# Side-chain preferences of an antibody Fv modelled against an iron-only hydrogenase system regulator

The target was an iron-only hydrogenase system regulator from Eubacteriales, or possibly one domain of it. The site comprised two helical stretches, rich in charged residues, together with neighbouring strands and a short loop. All structures and binding effects described here were computed, not measured.

Target sequence: MRYIMGIQIGDQEQDEKRVKELLSRHGHIIKTRLGLHDNTSTKTTKGLILIEFIKGFDSEIAFMEAELSELPTVEVRQMTFTQ

Starting Fv: VH: EVQLQESGPSLVKPSQTLSLTCSVTGDSLRIKYVSWIRKFPGNKLEYMGYINSSGTTFYHPSLKSRISITRDTSKNQHYLQLSSVTTEDTATYYCANFGLDYWGEGTLVTVSA VL: DIVLTQSPATLSVTPGDSVSLSCRASQSAFGFYHWYQQKSHESPRLLIKYTDELFSGIPSRFSGSGSGTDFTLSINSVETEDFGMYFCQQYSGFPSTFGGGTKLEIK

The predicted pose of the binder on its target:
């Protein structure tokens, strides 16, 4: 199973800082990281981070998702590919 | 302030199903994910499982055939069911948020004939 | 499962002493080690996250350190309120596991 996680961070410095700390701590399971930033005139988010995980870490990915989701302005979505 | 409170029967007979509810109250908009932990006599802690935002469950392998964790997000309630209990399931049961920085008071459940 | 071994099982000290509590993991949990205090008739209280991150509201006399599989909770100048049980936990993968605990008691 392949996991892609989208992490959208609201306009809140504390949440952005915490997301970066968690990504650093989970760095050993991250295969690819891509940052997308909203540069429009109406800024409602700090940006979107896309993560592809190394296979075989389903439990840690789930824990990371739960920890990120406890941050007030952070939305987490994931896309899984079977087989 | 965030508060978690376990409720349910304190005595369950062997082979029955243990059912507990965790109610989440207070000003935490983000405690939607509850973990279940139990403490056995002799101070041994066991992380039982949790349910994530998409409804996917993660269970301790030794419990996987007997455990069910569910939730009702409209009521801010989370549920633990443990089937086919034995006296070895006697423990204090806690609910906590995922980060384990907010814990309920715990409820002692005794499995006895 | 990652087995966490805490030592000593009991540590008897006088208030004002400085102490170290050990936690050893059977395999690496990549720094995802947490420490809890549990006093009689209370729920566990989080002290340290991620090996060395002091949780909000915890006195600075508590600190965590370690690397690889060997981790330490240190209490500088123990106070009477610090007596109780201490548990380490790893939370990097499932199942999360706890150590057997160290009882900190008055000498």
């Amino acid at each position: 199973m392949r996991y892609i996680m989208g992490i959208q961070i609201g306009d809140q410095e504390q949440d952005e800082k915490r997301v970066k700390e968690l990504l650093s701590r989970h760095g050993h399971i991250i295969k690819t990281r891509l940052g997308l930033h909203d540069n429009t005139s109406t800024k409602t988010t700090k940006g979107l981070i896309l993560i592809e995980f190394i296979k075989g870490f389903d439990s840690e990915i789930a824990f990371m998702e739960a920890e990120l989701s406890e941050l007030p302005t952070v939305e987490v979505r994931q896309m899984t590919f079977t087989q | 302030e965030v508060q978690l409170q376990e409720s349910g029967p304190s005595l369950v007979k062997p082979s029955q199903t243990l059912s507990l509810t965790c109610s989440v109250t207070g000003d935490s908009l983000r405690i939607k994910y509850v973990s279940w932990i139990r403490k056995f006599p002799g101070n041994k802690l066991e992380y039982m499982g949790y349910i994530n935002s998409s409804g996917t469950t993660f269970y301790h392998p030794s419990l996987k055939s007997r455990i069910s964790i569910t939730r009702d997000t409209s009521k801010n309630q989370h549920y633990l069911q443990l089937s086919s209990v034995t006296t070895e399931d006697t423990a204090t049961y806690y609910c906590a948020n995922f980060g384990l920085d907010y814990w309920g008071e715990g409820t002692l459940v005794t499995v006895s004939a | 499962d990652i087995v966490l071994t805490q030592s000593p099982a009991t540590l008897s000290v006088t208030p004002g002493d400085s102490v170290s509590l050990s936690c050893r993991a059977s395999q690496s949990a990549f720094g995802f080690y947490h420490w809890y205090q549990q006093k009689s008739h209370e729920s566990p209280r989080l002290l340290i996250k991620y090996t060395d991150e002091l949780f909000s509201g915890i006195p600075s006399r508590f600190s965590g350190s370690g690397s690889g599989t060997d981790f330490t909770l240190s209490i500088n100048s123990v106070e009477t309120e610090d007596f109780g049980m201490y548990f380490c936990q790893q939370y990097s993968g499932f199942p999360s596991t706890f150590g057997g605990g160290t009882k900190l008691e008055i000498k």

Residues are numbered sequentially along each chain, not by an antibody scheme. Binder residues are marked heavy or light, and unmarked residues belong to the target. Each step was made on, and compared with, the best design so far, called the template.

## The binder's loops around Phe63 and Glu70

With heavy Phe98Tyr, light Tyr50Asp and light Gly93Pro introduced, predicted affinity fell sharply. No reliable complex could be modelled, and the starting design remained the template. Heavy Phe98 had rested against Phe63 and Ala66, while light Tyr50 had hydrogen-bonded to Glu67. An aspartate might repel that glutamate, but no single substitution could be blamed.

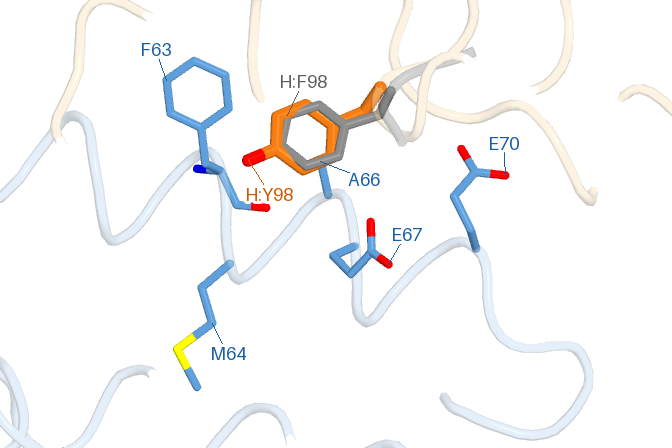
Heavy Phe98Tyr near Phe63, Ala66 and Glu67, with the old side chain gray, the new one orange and target residues blue. The close-ups each come from a single predicted structure, whose polar contacts are dashed; only those that persist from model to model count as bonds in the text.

The second step, heavy Asn97Arg with light Tyr91Val, was predicted to strengthen binding and became the template. In CDR-H3, arginine replaced a hydrogen bond to Glu70 with a salt bridge. In CDR-L3, valine kept contact with Phe63 and gained a backbone hydrogen bond to Glu60, while light Gly93 and Ser96 formed bonds to Ser59. Charge pairing and a closer-fitting loop may both have contributed.

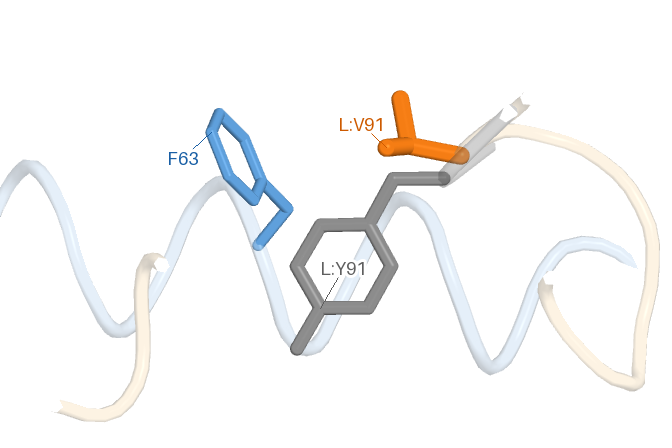
Light Tyr91Val beside Phe63, with the old binder laid onto the new pose.

Predicted affinity was essentially unaltered by heavy Gly99Leu, light His34Val and light Gly93Gln, which were not kept. The leucine reached Phe63, Ala66, Glu67 and Glu70, but light position 34 lost Phe63 and the backbone bonds to Ser59 disappeared. Gains and losses may have cancelled.

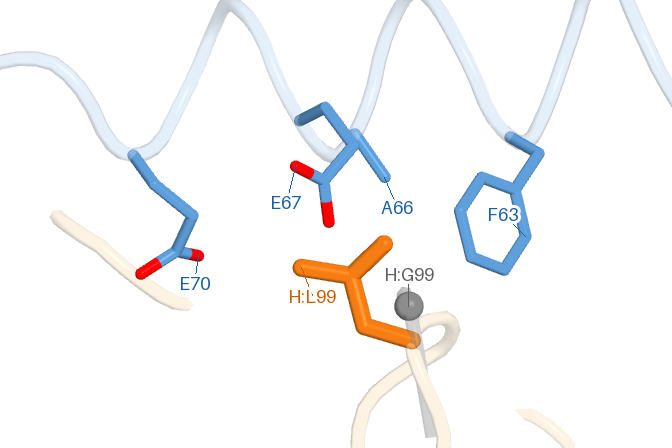
Heavy Gly99Leu with Phe63, Ala66, Glu67 and Glu70.

## The heavy-chain side of the interface

Relative to the template, heavy Tyr33Phe seemed to leave modelled complex formation unaffected and was set aside. This CDR-H1 tyrosine had only grazed Ser69, and phenylalanine made no lasting contact, so the hydroxyl apparently added little.

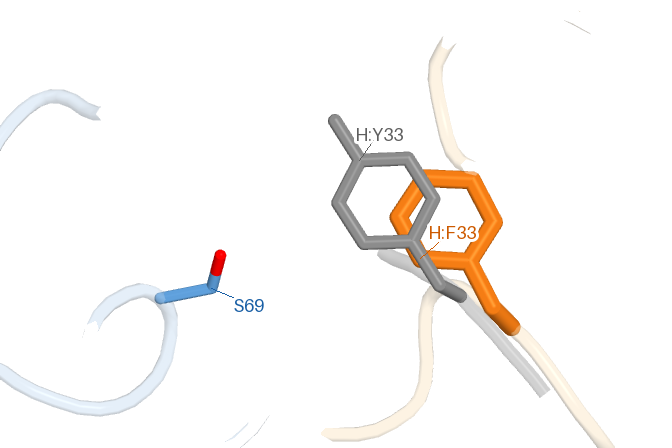
Heavy Tyr33Phe near Ser69.

Pairing heavy Asn52Thr with light Lys49Asn hurt predicted binding, so the template stood. The CDR-H2 asparagine had hydrogen-bonded to Gln78, and the framework lysine had formed a salt bridge with Glu67. Neither replacement engaged the target. Those losses probably outweighed any relief from removing a positive charge near Arg18.

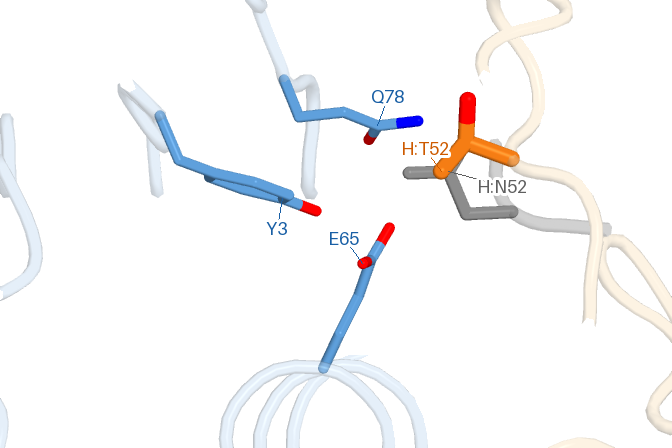
Heavy Asn52Thr with Tyr3, Glu65 and Gln78.

Heavy Phe58Trp was neutral in the predictions and was not adopted. Both rings lay against Tyr3 and Asp58, suggesting that this edge could accommodate a larger aromatic group without rewarding it.

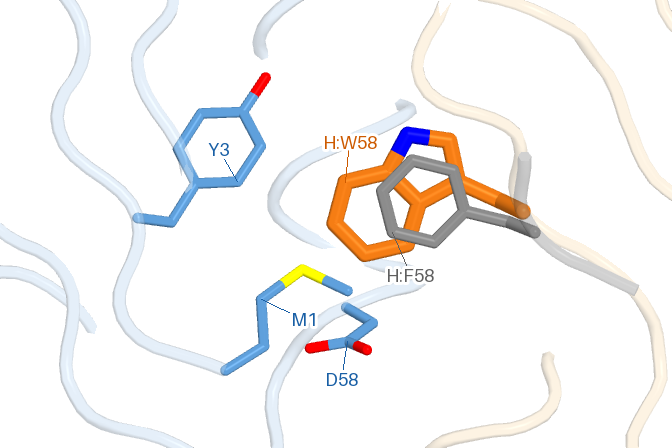
Heavy Phe58Trp with Met1, Tyr3 and Asp58.

With heavy Arg97Lys introduced, computed affinity held steady, and arginine was retained. Lysine lay less closely against Glu70 but preserved the salt bridge, implying that positive charge mattered more than the group carrying it.

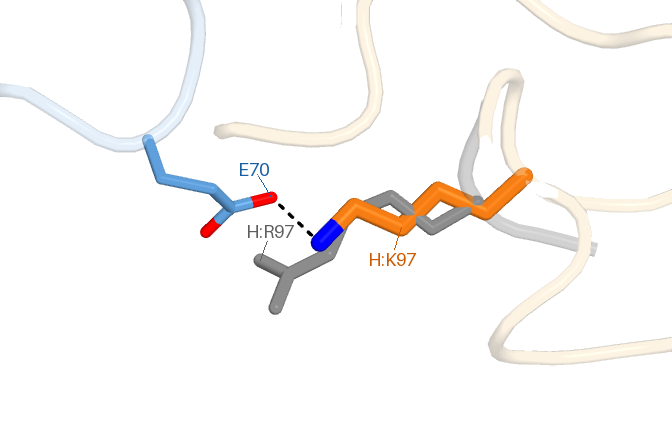
Heavy Arg97Lys opposite Glu70.

## Contacts from Gly56 to Ala66

Heavy Ser54Asn, light Ser92Asn and light Pro95Thr were together predicted to weaken binding greatly and were discarded. Heavy Ser54 had touched Gln78, light Ser92 had hydrogen-bonded to Glu60, and light Pro95 had brushed Ser59. The variant yielded no dependable binding geometry, so contacts could not explain the loss.

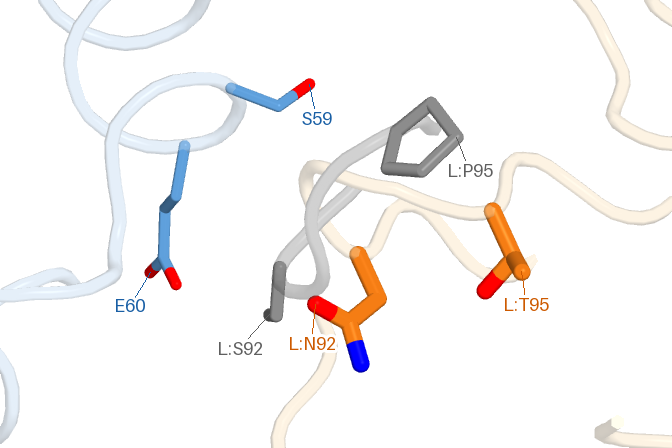
Light Ser92Asn and Pro95Thr near Ser59 and Glu60.

Predicted affinity remained comparable with light Phe94Leu and Pro95Leu, leaving the template unchanged. Light Leu94 kept the contact with Asp58 and added backbone hydrogen bonds to Gly56 and Ser59, while light position 95 stayed peripheral. Neither the aromatic ring nor the proline appeared indispensable.

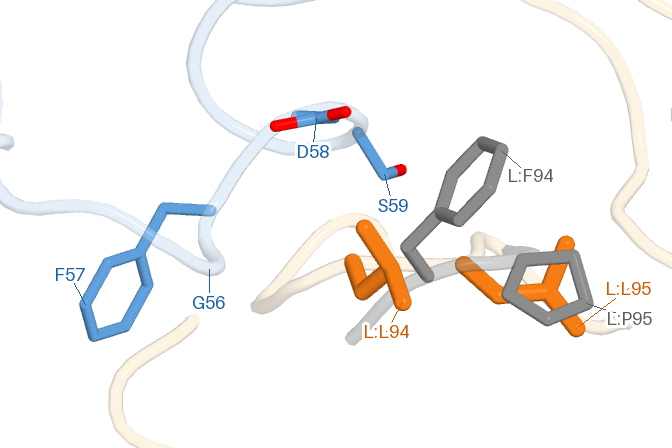
Light Phe94Leu and Pro95Leu beside the stretch from Gly56 to Ser59.

Heavy Phe98Gln favored complex formation in the model and was carried forward. In the template, phenylalanine had lain across Ala62, Glu65 and Ala66. Glutamine kept the Ala66 contact and hydrogen-bonded to Glu65 and the Ala62 backbone. An amide probably suited this partly polar helical surface better than a ring unable to form such bonds.

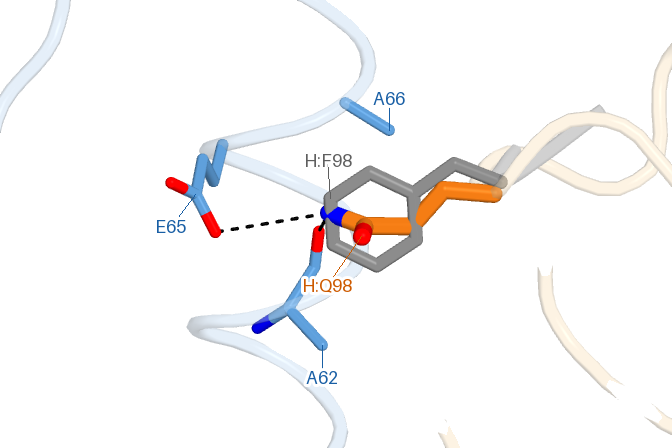
Heavy Phe98Gln with Ala62, Glu65 and Ala66.

## The light chain and its heavy-chain neighbours

Combining heavy Gly99Pro, light Phe32Glu and light Val91Leu hurt predicted binding, and none was kept. Light Phe32, in CDR-L1, had covered Arg25, His26, His28 and Glu60, whereas glutamate only skimmed Arg25. Light Leu91 retained its backbone bond to Glu60 but fitted less closely against that residue. The proline reached Phe63 and Glu67, yet neighbouring heavy Gln98 lost its hydrogen bonds. Any of these changes could have been responsible.

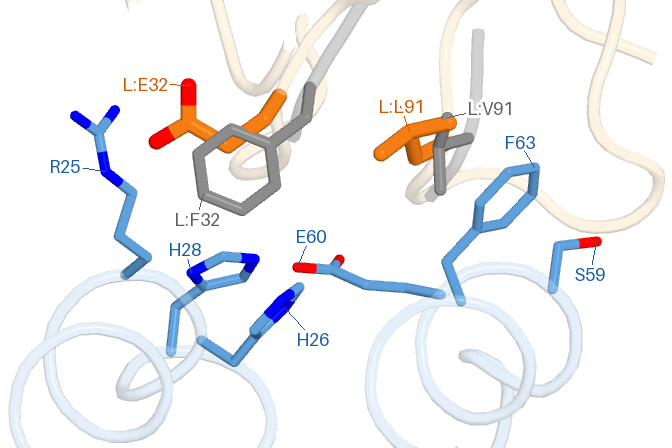
Light Phe32Glu and Val91Leu with Arg25, His26, His28, Glu60 and Phe63.

Light Val91Ala alone was also predicted to be worse, so valine stayed. Alanine preserved the backbone bond and the Phe63 contact but, like leucine, gave up close contact with Glu60. Valine's compact, branched shape may have fitted this space best.

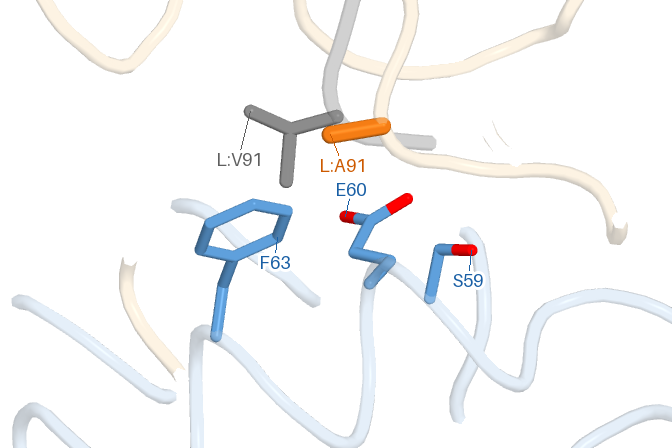
Light Val91Ala with Ser59, Glu60 and Phe63.

With light Ser92Gly introduced, predicted affinity fell, and the template was retained. Serine had nestled against Glu60 and hydrogen-bonded to it, while glycine made only glancing contact with Phe57 and Glu60. Removing the hydroxyl was the likeliest cause, although a more flexible loop may have contributed.

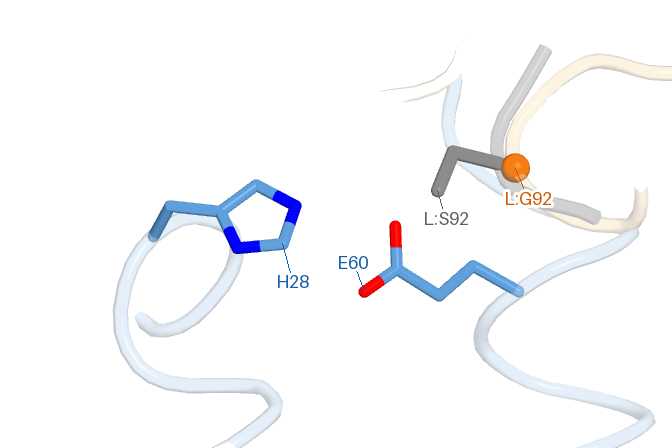
Light Ser92Gly near His28 and Glu60.

Light Gly31Asn, Ser92His and Phe94His were predicted to strengthen binding and formed the new template. Light His92 maintained a hydrogen bond to Glu60 and also reached Phe57. Light His94 stayed against Asp58 and added a bond to Ser59, whereas light Asn31 merely brushed Arg25. Histidine, being both a ring and a hydrogen-bonding group, plausibly suited this surface, but no substitution was tested alone. Heavy Gln98 lost its bond to Glu65 while heavy Tyr50 gained one, so that glutamine contact was apparently dispensable.

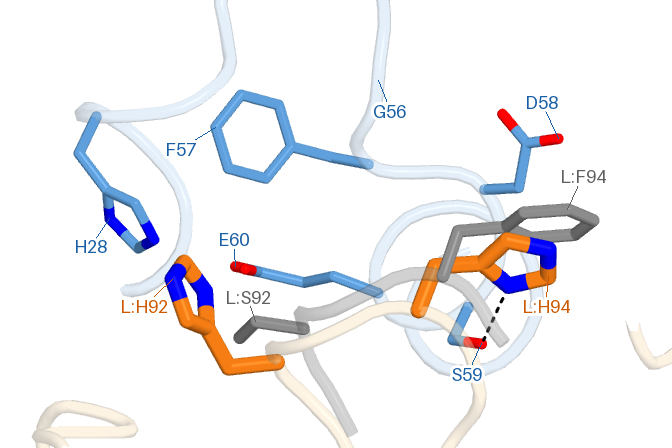
Light Ser92His and Phe94His with Phe57, Asp58, Ser59 and Glu60.

Light His34Glu left predicted affinity unaltered and was not adopted. Both side chains made only marginal contact with Phe63, which may explain why the added charge was tolerated.

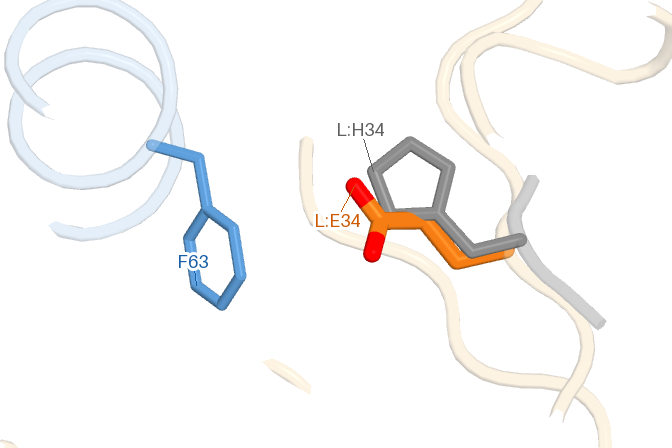
Light His34Glu near Phe63.

Heavy Phe58Tyr with light Pro95Ser strongly disfavored modelled complex formation and was rejected. The tyrosine kept Asp58 but lost Tyr3 and Ala62, and other CDR-H2 residues lost contacts with Tyr3, Glu65 and Gln78. Light Ser95 gained a backbone bond to Ser59, and light Asp52 a salt bridge with Arg25. The loosening of CDR-H2 probably dominated, though either substitution could have caused it.

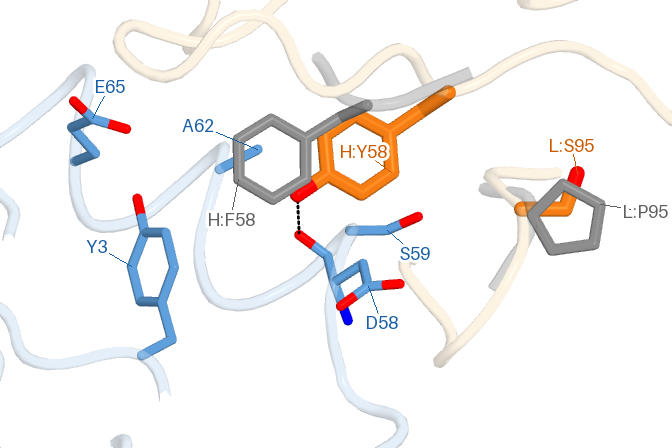
Heavy Phe58Tyr and light Pro95Ser with Tyr3, Asp58, Ser59, Ala62 and Glu65.

## The interface as a whole

The best design carried heavy Asn97Arg and Phe98Gln with light Gly31Asn, Tyr91Val, Ser92His and Phe94His. It was predicted to bind far better than the starting Fv, although its interface was modelled with only moderate confidence.

Final Fv: VH: EVQLQESGPSLVKPSQTLSLTCSVTGDSLRIKYVSWIRKFPGNKLEYMGYINSSGTTFYHPSLKSRISITRDTSKNQHYLQLSSVTTEDTATYYCARQGLDYWGEGTLVTVSA VL: DIVLTQSPATLSVTPGDSVSLSCRASQSAFNFYHWYQQKSHESPRLLIKYTDELFSGIPSRFSGSGSGTDFTLSINSVETEDFGMYFCQQVHGHPSTFGGGTKLEIK

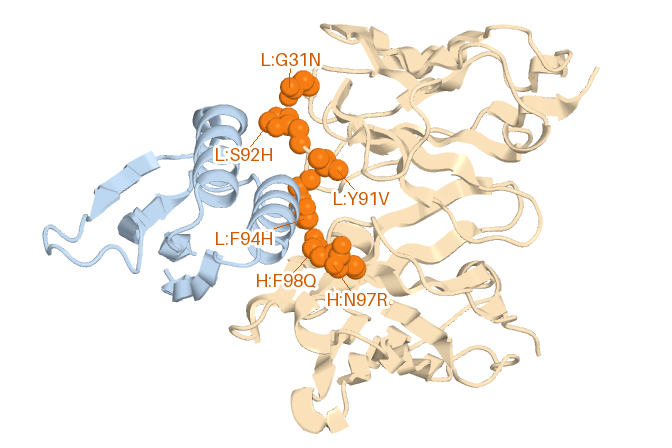
The final complex, with the target pale blue, the binder pale orange and side chains that differ from the start as orange spheres.

The predictions favored arginine or lysine at heavy 97, facing Glu70, and glutamine at heavy 98, over Ala62 and Ala66. In CDR-L3 they favored valine at light 91, between Glu60 and Phe63, and a hydrogen-bonding side chain at light 92. Histidines at light 92 and 94 appeared together in the best design. Around this core, that design retained light Phe32 over Arg25, His26 and His28, light Lys49 and Tyr50 at Glu67, and light Glu53 paired with Arg18 and Arg25. Heavy Asn52 and Phe58 held the edge at Tyr3, where tryptophan at heavy 58 was also tolerated.

The clearest changes to avoid were shrinking light 91 to alanine and light 92 to glycine. Acidic residues at light 32 or 50, tyrosine at heavy 58 or 98, small polar residues at light 95, and the loss of heavy Asn52 or light Lys49 also warranted caution, although each was predicted to be unfavorable only in combination with other substitutions.